# Designing a minibinder for a Pristionchus NTR domain-containing protein

The target is an NTR domain-containing protein from Pristionchus.

Target sequence: MKIVVKPPKETFCDADWVSHIRLLTKEVGELVPGSPQGIENIRYEVEHVEVFKKPTDVDALSTEIFGSSLGDLRLEEGKEYLLCGRVKDGKLSCAACGQVKPEEVYLLVAEWNEIPASFIEEMKNFE

Starting binder sequence: GKTIEERFRDEFKDVLNIKSSDYAELLLLVEYFSNGKITEDKLEKNFEKVFKKLGLPELEKIFLDFAIEIANE

Predicted complex (target, then binder):
Amino acid sequence: MKIVVKPPKETFCDADWVSHIRLLTKEVGELVPGSPQGIENIRYEVEHVEVFKKPTDVDALSTEIFGSSLGDLRLEEGKEYLLCGRVKDGKLSCAACGQVKPEEVYLLVAEWNEIPASFIEEMKNFE
Amino acid sequence: GKTIEERFRDEFKDVLNIKSSDYAELLLLVEYFSNGKITEDKLEKNFEKVFKKLGLPELEKIFLDFAIEIANE
């Protein structure tokens, strides 16, 4: 798998939602419909601490976010992250590729405590 | 020549069954190190984070030593 890292502004603009989340529970369970054996849905239940971007047609983001075991971000319960993704079939989705983060964060997703305040201020102006 | 990804895969294909996103994350770190974006200390610290999350801290040194070897070629 080849991962292409895009500039944070481009990633933010491509996302349907961007949020400071706290992970409450992570459930790995059901097979992805039609997928090869061993690819599983991941359901994240989150608290949205601060929403930076959401679809214009909703008042609030769902507290459920869906991922896949193929692109598992290895998020840990009780930790806080800057997380982003798409809306797919009315549900929030996230993937290993395409997470908005400062350039000095080298892993695929940023824990909230790794993000400089200057990046947060800059991100609020990405629109 | 072989890419960093091909080198890493050839060396470790029989040692560890790493899911594709975890492997891709390690390869990205090696790319950053090889092109001078991060220091060796940062490479080591981030490798440690990845292997801790995998529950395989004993394998970090093997992978790290190889990454440093190929980056210095």

All structures and binding effects described here are computed predictions, not laboratory measurements.

## 1. Candidate S21T

In helix 2, binder S21 rests against target G71 and hydrogen-bonds to the backbone of target D72. Does S21T damage binding?

Prediction: It does, severely. No reliable bound arrangement emerges, so serine stays. Threonine's extra methyl may be hard to accommodate in this version of the interface.

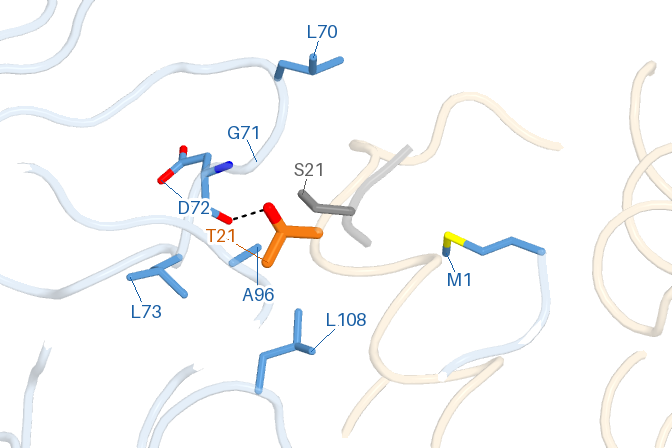
S21T near target G71, D72 and A96, with the old side chain gray, the new one orange and target residues blue. Here and below, any dashes link polar atoms that lie close in one sampled model; a bond that most other predictions lack is treated as absent in the text.

## 2. Candidate E25D, N35E, K53R

In binder helix 2, E25 touches target L107 and L108 and hydrogen-bonds to the latter's backbone, while N35 has no lasting contact. In helix 3, K53 lies against target R74. Would E25D, N35E and K53R together leave binding unaffected?

Prediction: No, binding would rise, and all three enter the working design, the best so far. D25 keeps its predecessor's contacts, E35 remains unengaged, and R53 adds a backbone hydrogen bond to target R74 despite their like charges.

Binder L28 gains target I3 and L108, and binder K42 gains target Y106. Binder A24, L29 and L54 lose target I3, Y106 and R74, respectively. No single mutation can take the credit.

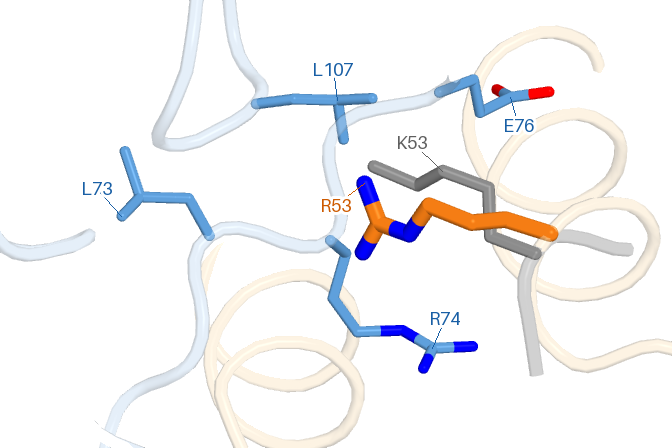
K53R near target R74, E76 and L107.

## 3. Candidate L27Q

Binder L27, in helix 2, has no steady partner on the target. How does L27Q change binding?

Prediction: It erodes binding, so leucine stays. Binder Q27 and E5 reach target M1, and binder S21 touches target L73 and hydrogen-bonds to its backbone. These added contacts do not explain the decline.

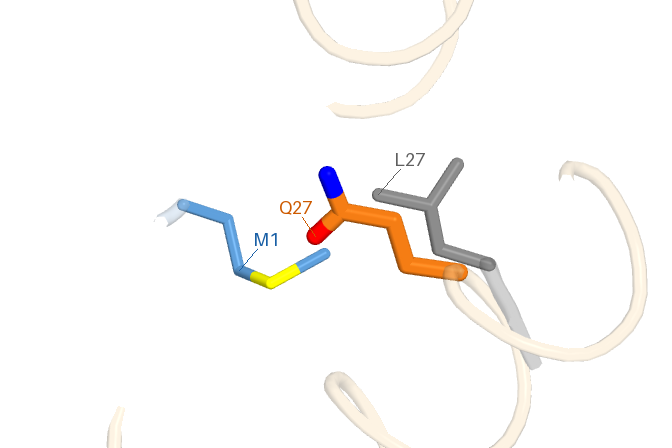
L27Q beside target M1.

## 4. Candidate E58K

Binder E58 sits in helix 4, without lasting target contact. Does reversing its charge with E58K harm binding?

Prediction: It doesn't; binding is about the same. Lysine finds no partner either, probably being too distant to matter. The working design keeps E58.

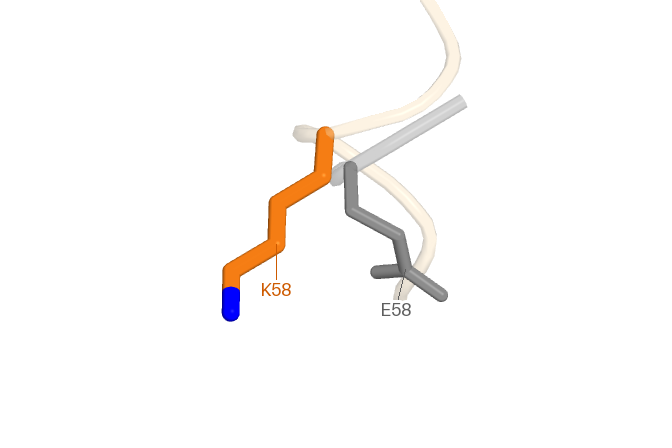
E58K, with no target residue close enough to draw.

## 5. Candidate R53D

Binder R53, in helix 3, lies against target R74 and makes a backbone hydrogen bond to it. Is it true that R53D would leave binding unaffected?

Prediction: No, binding would drop sharply, with no dependable placement on the target. R53 stays. Aspartate offers a complementary charge, but the long side chain of lysine or arginine may matter more for packing.

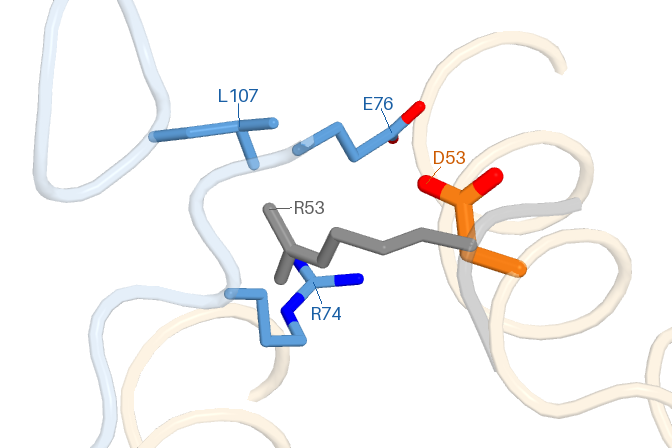
R53D near target R74, E76 and L107.

## 6. Candidate S21L, L28I, N46Y

In binder helix 2, S21 hydrogen-bonds to the backbone of target D72, and L28 touches target I3 and L108. In helix 3, N46 meets target L107. What do S21L, L28I and N46Y do to binding?

Prediction: They erode it badly, yielding no convincing complex, and are discarded. Losing serine's hydroxyl or crowding the interface could be responsible, but the effects cannot be separated.

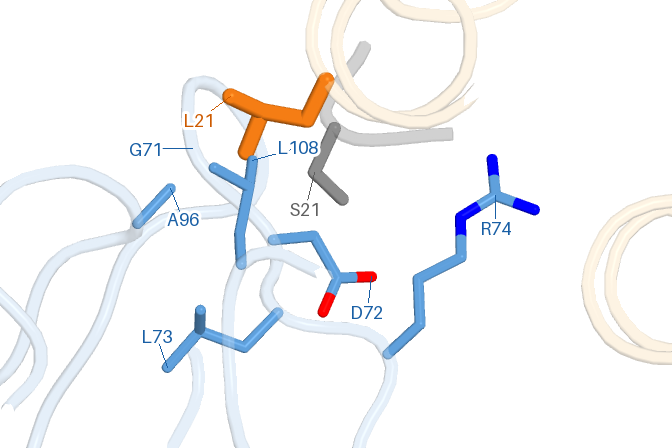
S21L near target G71, D72 and A96.

## 7. Candidate Y32W

Binder Y32, in helix 2, leans on target Y106. Does Y32W damage binding?

Prediction: It doesn't; binding is essentially stable. Tryptophan keeps target Y106 and adds target V5. Binder A24 gains target M1 and binder N46 gains target Y106, while binder L29 loses target L107. The larger ring seems to redistribute packing without net benefit, and Y32 stays.

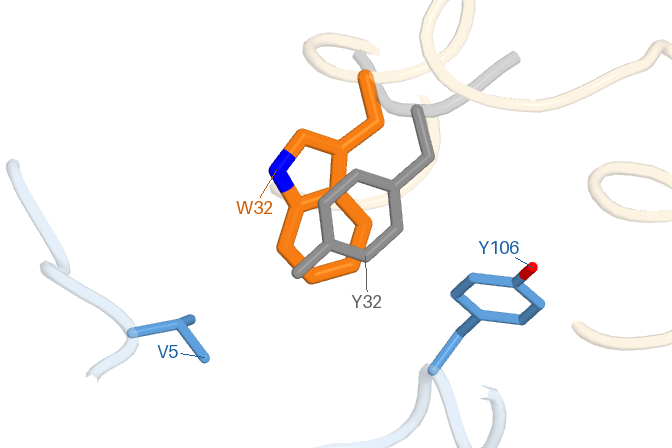
Y32W beside target V5 and Y106.

## 8. Candidate E5Q, D22E, I38F

Binder E5, in helix 1, grazes target M1. Binder D22, in helix 2, forms a salt bridge with target R74, and binder loop residue I38 touches target Y106. Would binding be unaffected by E5Q, D22E and I38F?

Prediction: No, it would fall steeply, and none is kept. Without a trustworthy bound structure, contacts cannot show whether the lost charge, longer acid or bulkier ring is responsible.

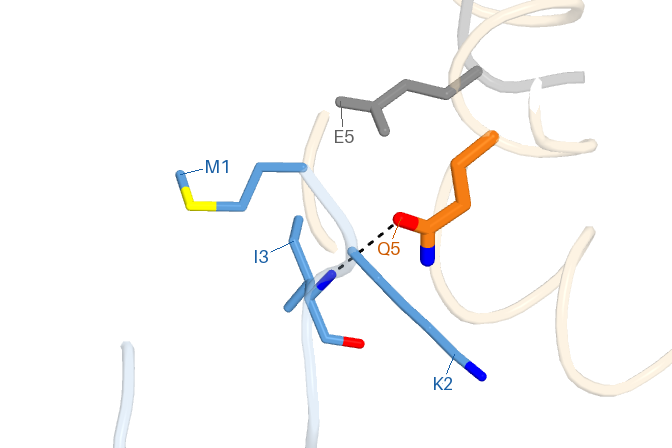
E5Q near target M1, K2 and I3.

## 9. Candidate L29F

Binder L29, in helix 2, nestles against target L107. How does L29F affect binding?

Prediction: It weakens binding greatly, leaving the binder's placement uncertain. Both residues are hydrophobic, so the likely difficulty is fitting a larger, rigid ring. L29 stays.

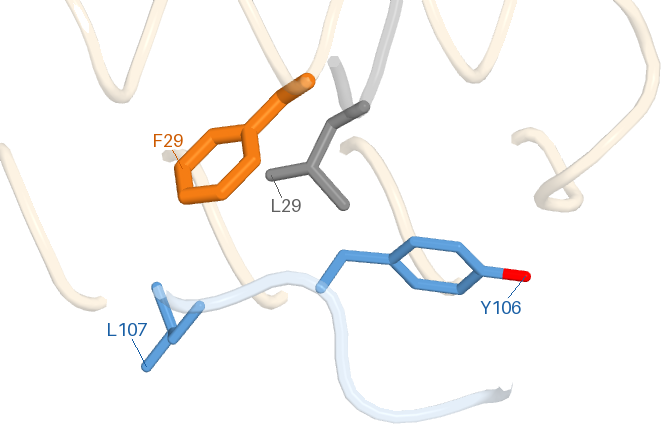
L29F beside target Y106 and L107.

## 10. Candidate E5R

From helix 1, binder E5 only brushes target M1. Does E5R hurt binding?

Prediction: It does; binding suffers, and E5 stays. Arginine finds no steady partner, binder L28 loses target L108, and binder R53 loses its backbone hydrogen bond to target R74. A positive charge near target K2 may unsettle the wider interface.

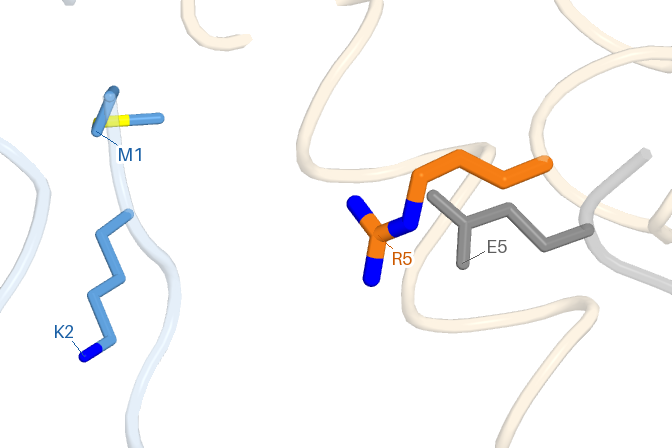
E5R near target M1 and K2.

## 11. Candidate L28N

Binder L28, in helix 2, makes hydrophobic contact with target I3 and L108. Is it true that L28N would make no difference?

Prediction: No, binding would rise, and N28 joins the working design. Asparagine hydrogen-bonds to the backbone of target I3. Binder I18 pairs backbone to backbone with target M1, while binder A24 and L27 meet target I3 and K2, respectively. The amide plausibly anchors the start of the target chain, using a bond that leucine's side chain cannot form.

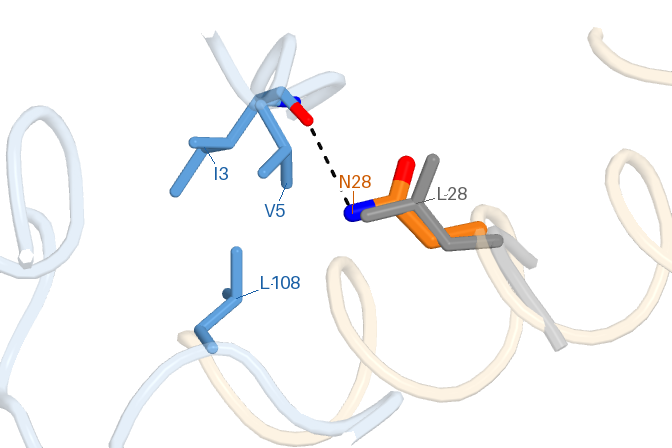
L28N near target I3, V5 and L108.

## 12. Candidate E5S

Binder E5, in helix 1, now rests against target K2. What does E5S do to binding?

Prediction: It erodes binding severely, so E5 stays. Serine has no lasting contact, and three links disappear: binder I18 to target M1, and binder A24 and N28 to target I3. Glutamate's reach and negative charge may help hold this target segment in place.

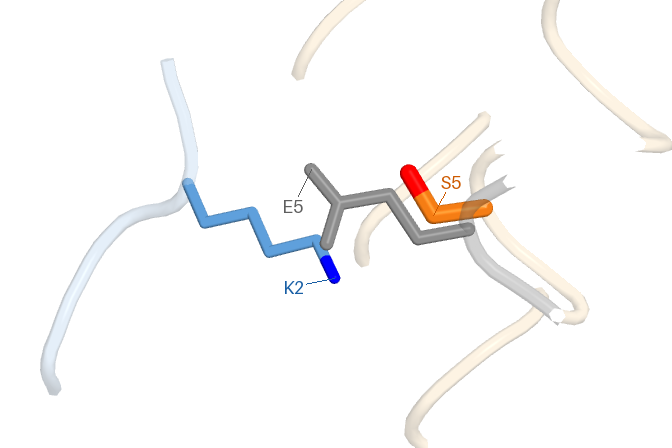
E5S beside target K2.

## 13. Candidate N28V

Binder N28, in helix 2, hydrogen-bonds to the backbone of target I3. Does N28V damage binding?

Prediction: It does, heavily, so N28 stays. Valine touches target I3 without the hydrogen bond, and binder I18, A24 and L27 lose their links to the target's first residues. Binder S20 gains target R74 and binder S21 pairs backbones with target D72, apparently too little compensation. This supports an anchoring role for the amide.

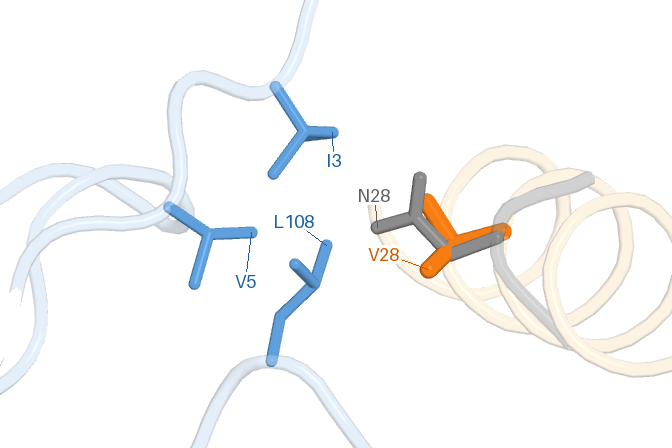
N28V near target I3, V5 and L108.

## 14. Candidate S21T

In helix 2 of the current working design, S21 hydrogen-bonds to the backbone of target D72. Would S21T leave binding unaffected here?

Prediction: No, binding would rise, and T21 is carried forward. Threonine preserves the hydrogen bond and adds packing against target A96, probably through its methyl. The same mutation fares very poorly in the starting design, suggesting that the intervening changes let it fit.

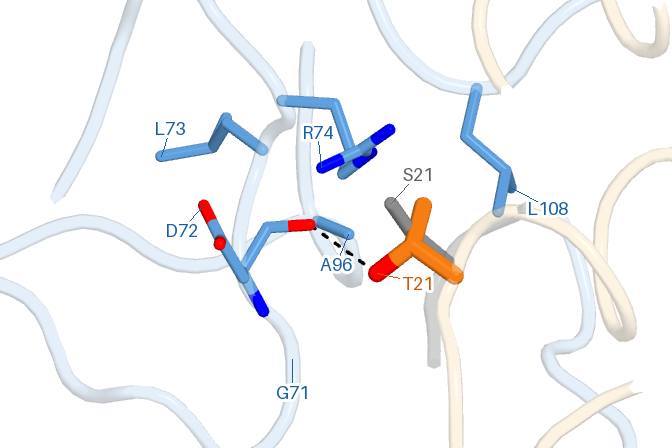
S21T near target G71, D72 and A96.

## 15. Candidate D22E

Binder D22, in helix 2, lies against target R74 in a salt bridge. How does D22E alone change binding?

Prediction: It erodes binding, so D22 stays. Glutamate keeps both packing and salt bridge, while the charges of binder R53 and target R74 move apart. These contacts do not explain the loss.

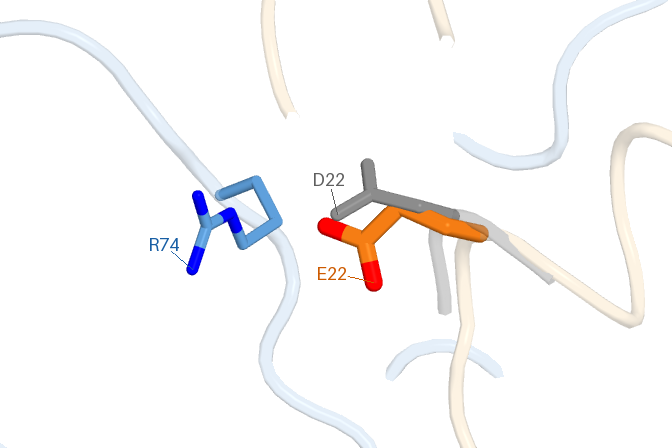
D22E beside target R74.

## 16. Candidate T39S

Binder T39 lies in a loop without steady target contact. Does T39S impair binding?

Prediction: It doesn't; binding holds roughly level. Serine is equally unengaged, so the missing methyl probably matters little. T39 stays.

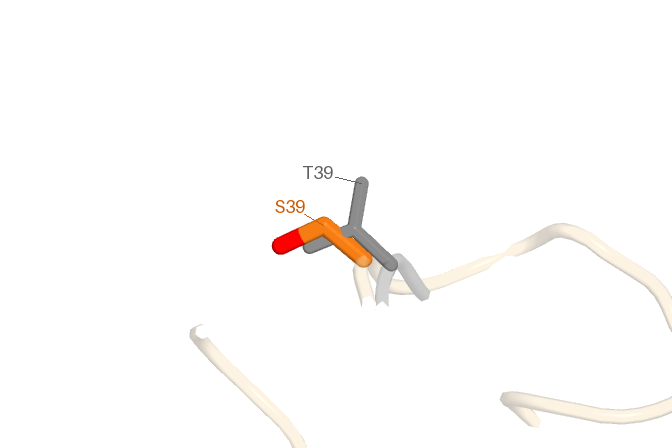
T39S, with no target residue close enough to draw.

## What this target wants from a binder

The best design is candidate 14, carrying S21T, E25D, L28N, N35E and K53R. Its predicted binding is far better than the starting design's, and its interface is modelled with confidence.

Final binder sequence: GKTIEERFRDEFKDVLNIKSTDYADLLNLVEYFSEGKITEDKLEKNFEKVFKRLGLPELEKIFLDFAIEIANE

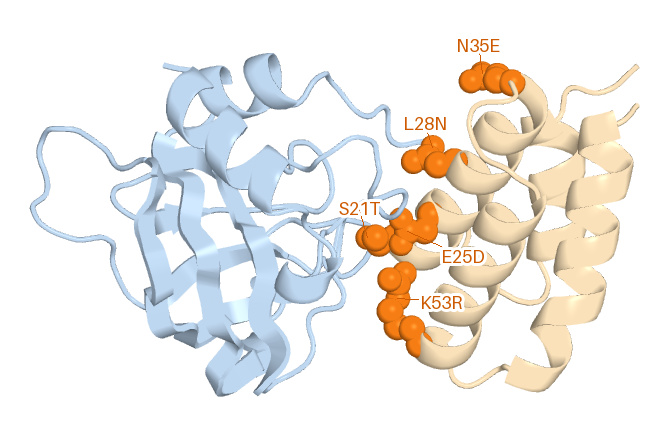
The final complex, with the target pale blue, the binder pale orange and side chains that differ from the start as orange spheres.

Binder helix 2 carries most of the interface, and the predictions favor compact polar side chains that hydrogen-bond to the target's backbone: N28 to target I3, T21 to target D72, and D25 to target L108. T21 is favored only with the other retained mutations present, and D25 is never tested alone.

Around target R74, the predictions favor a short acid at binder position 22 and a long, positive side chain at 53. Near target K2, which forms a salt bridge with binder E31, they favor keeping glutamate at binder position 5. Target Y106 and L107 provide a packing surface for binder L29, Y32, I38 and helix 3, whose K49 also forms a salt bridge with target E114. Leucine suits binder position 29, while 32 accepts tyrosine or tryptophan.

The predictions argue against the binder mutations E5R, E5S, D22E, L27Q, N28V, L29F and R53D. Extra contacts or opposite charges alone do not ensure better predicted binding, and a rejected mutation can merit another look once the design around it changes.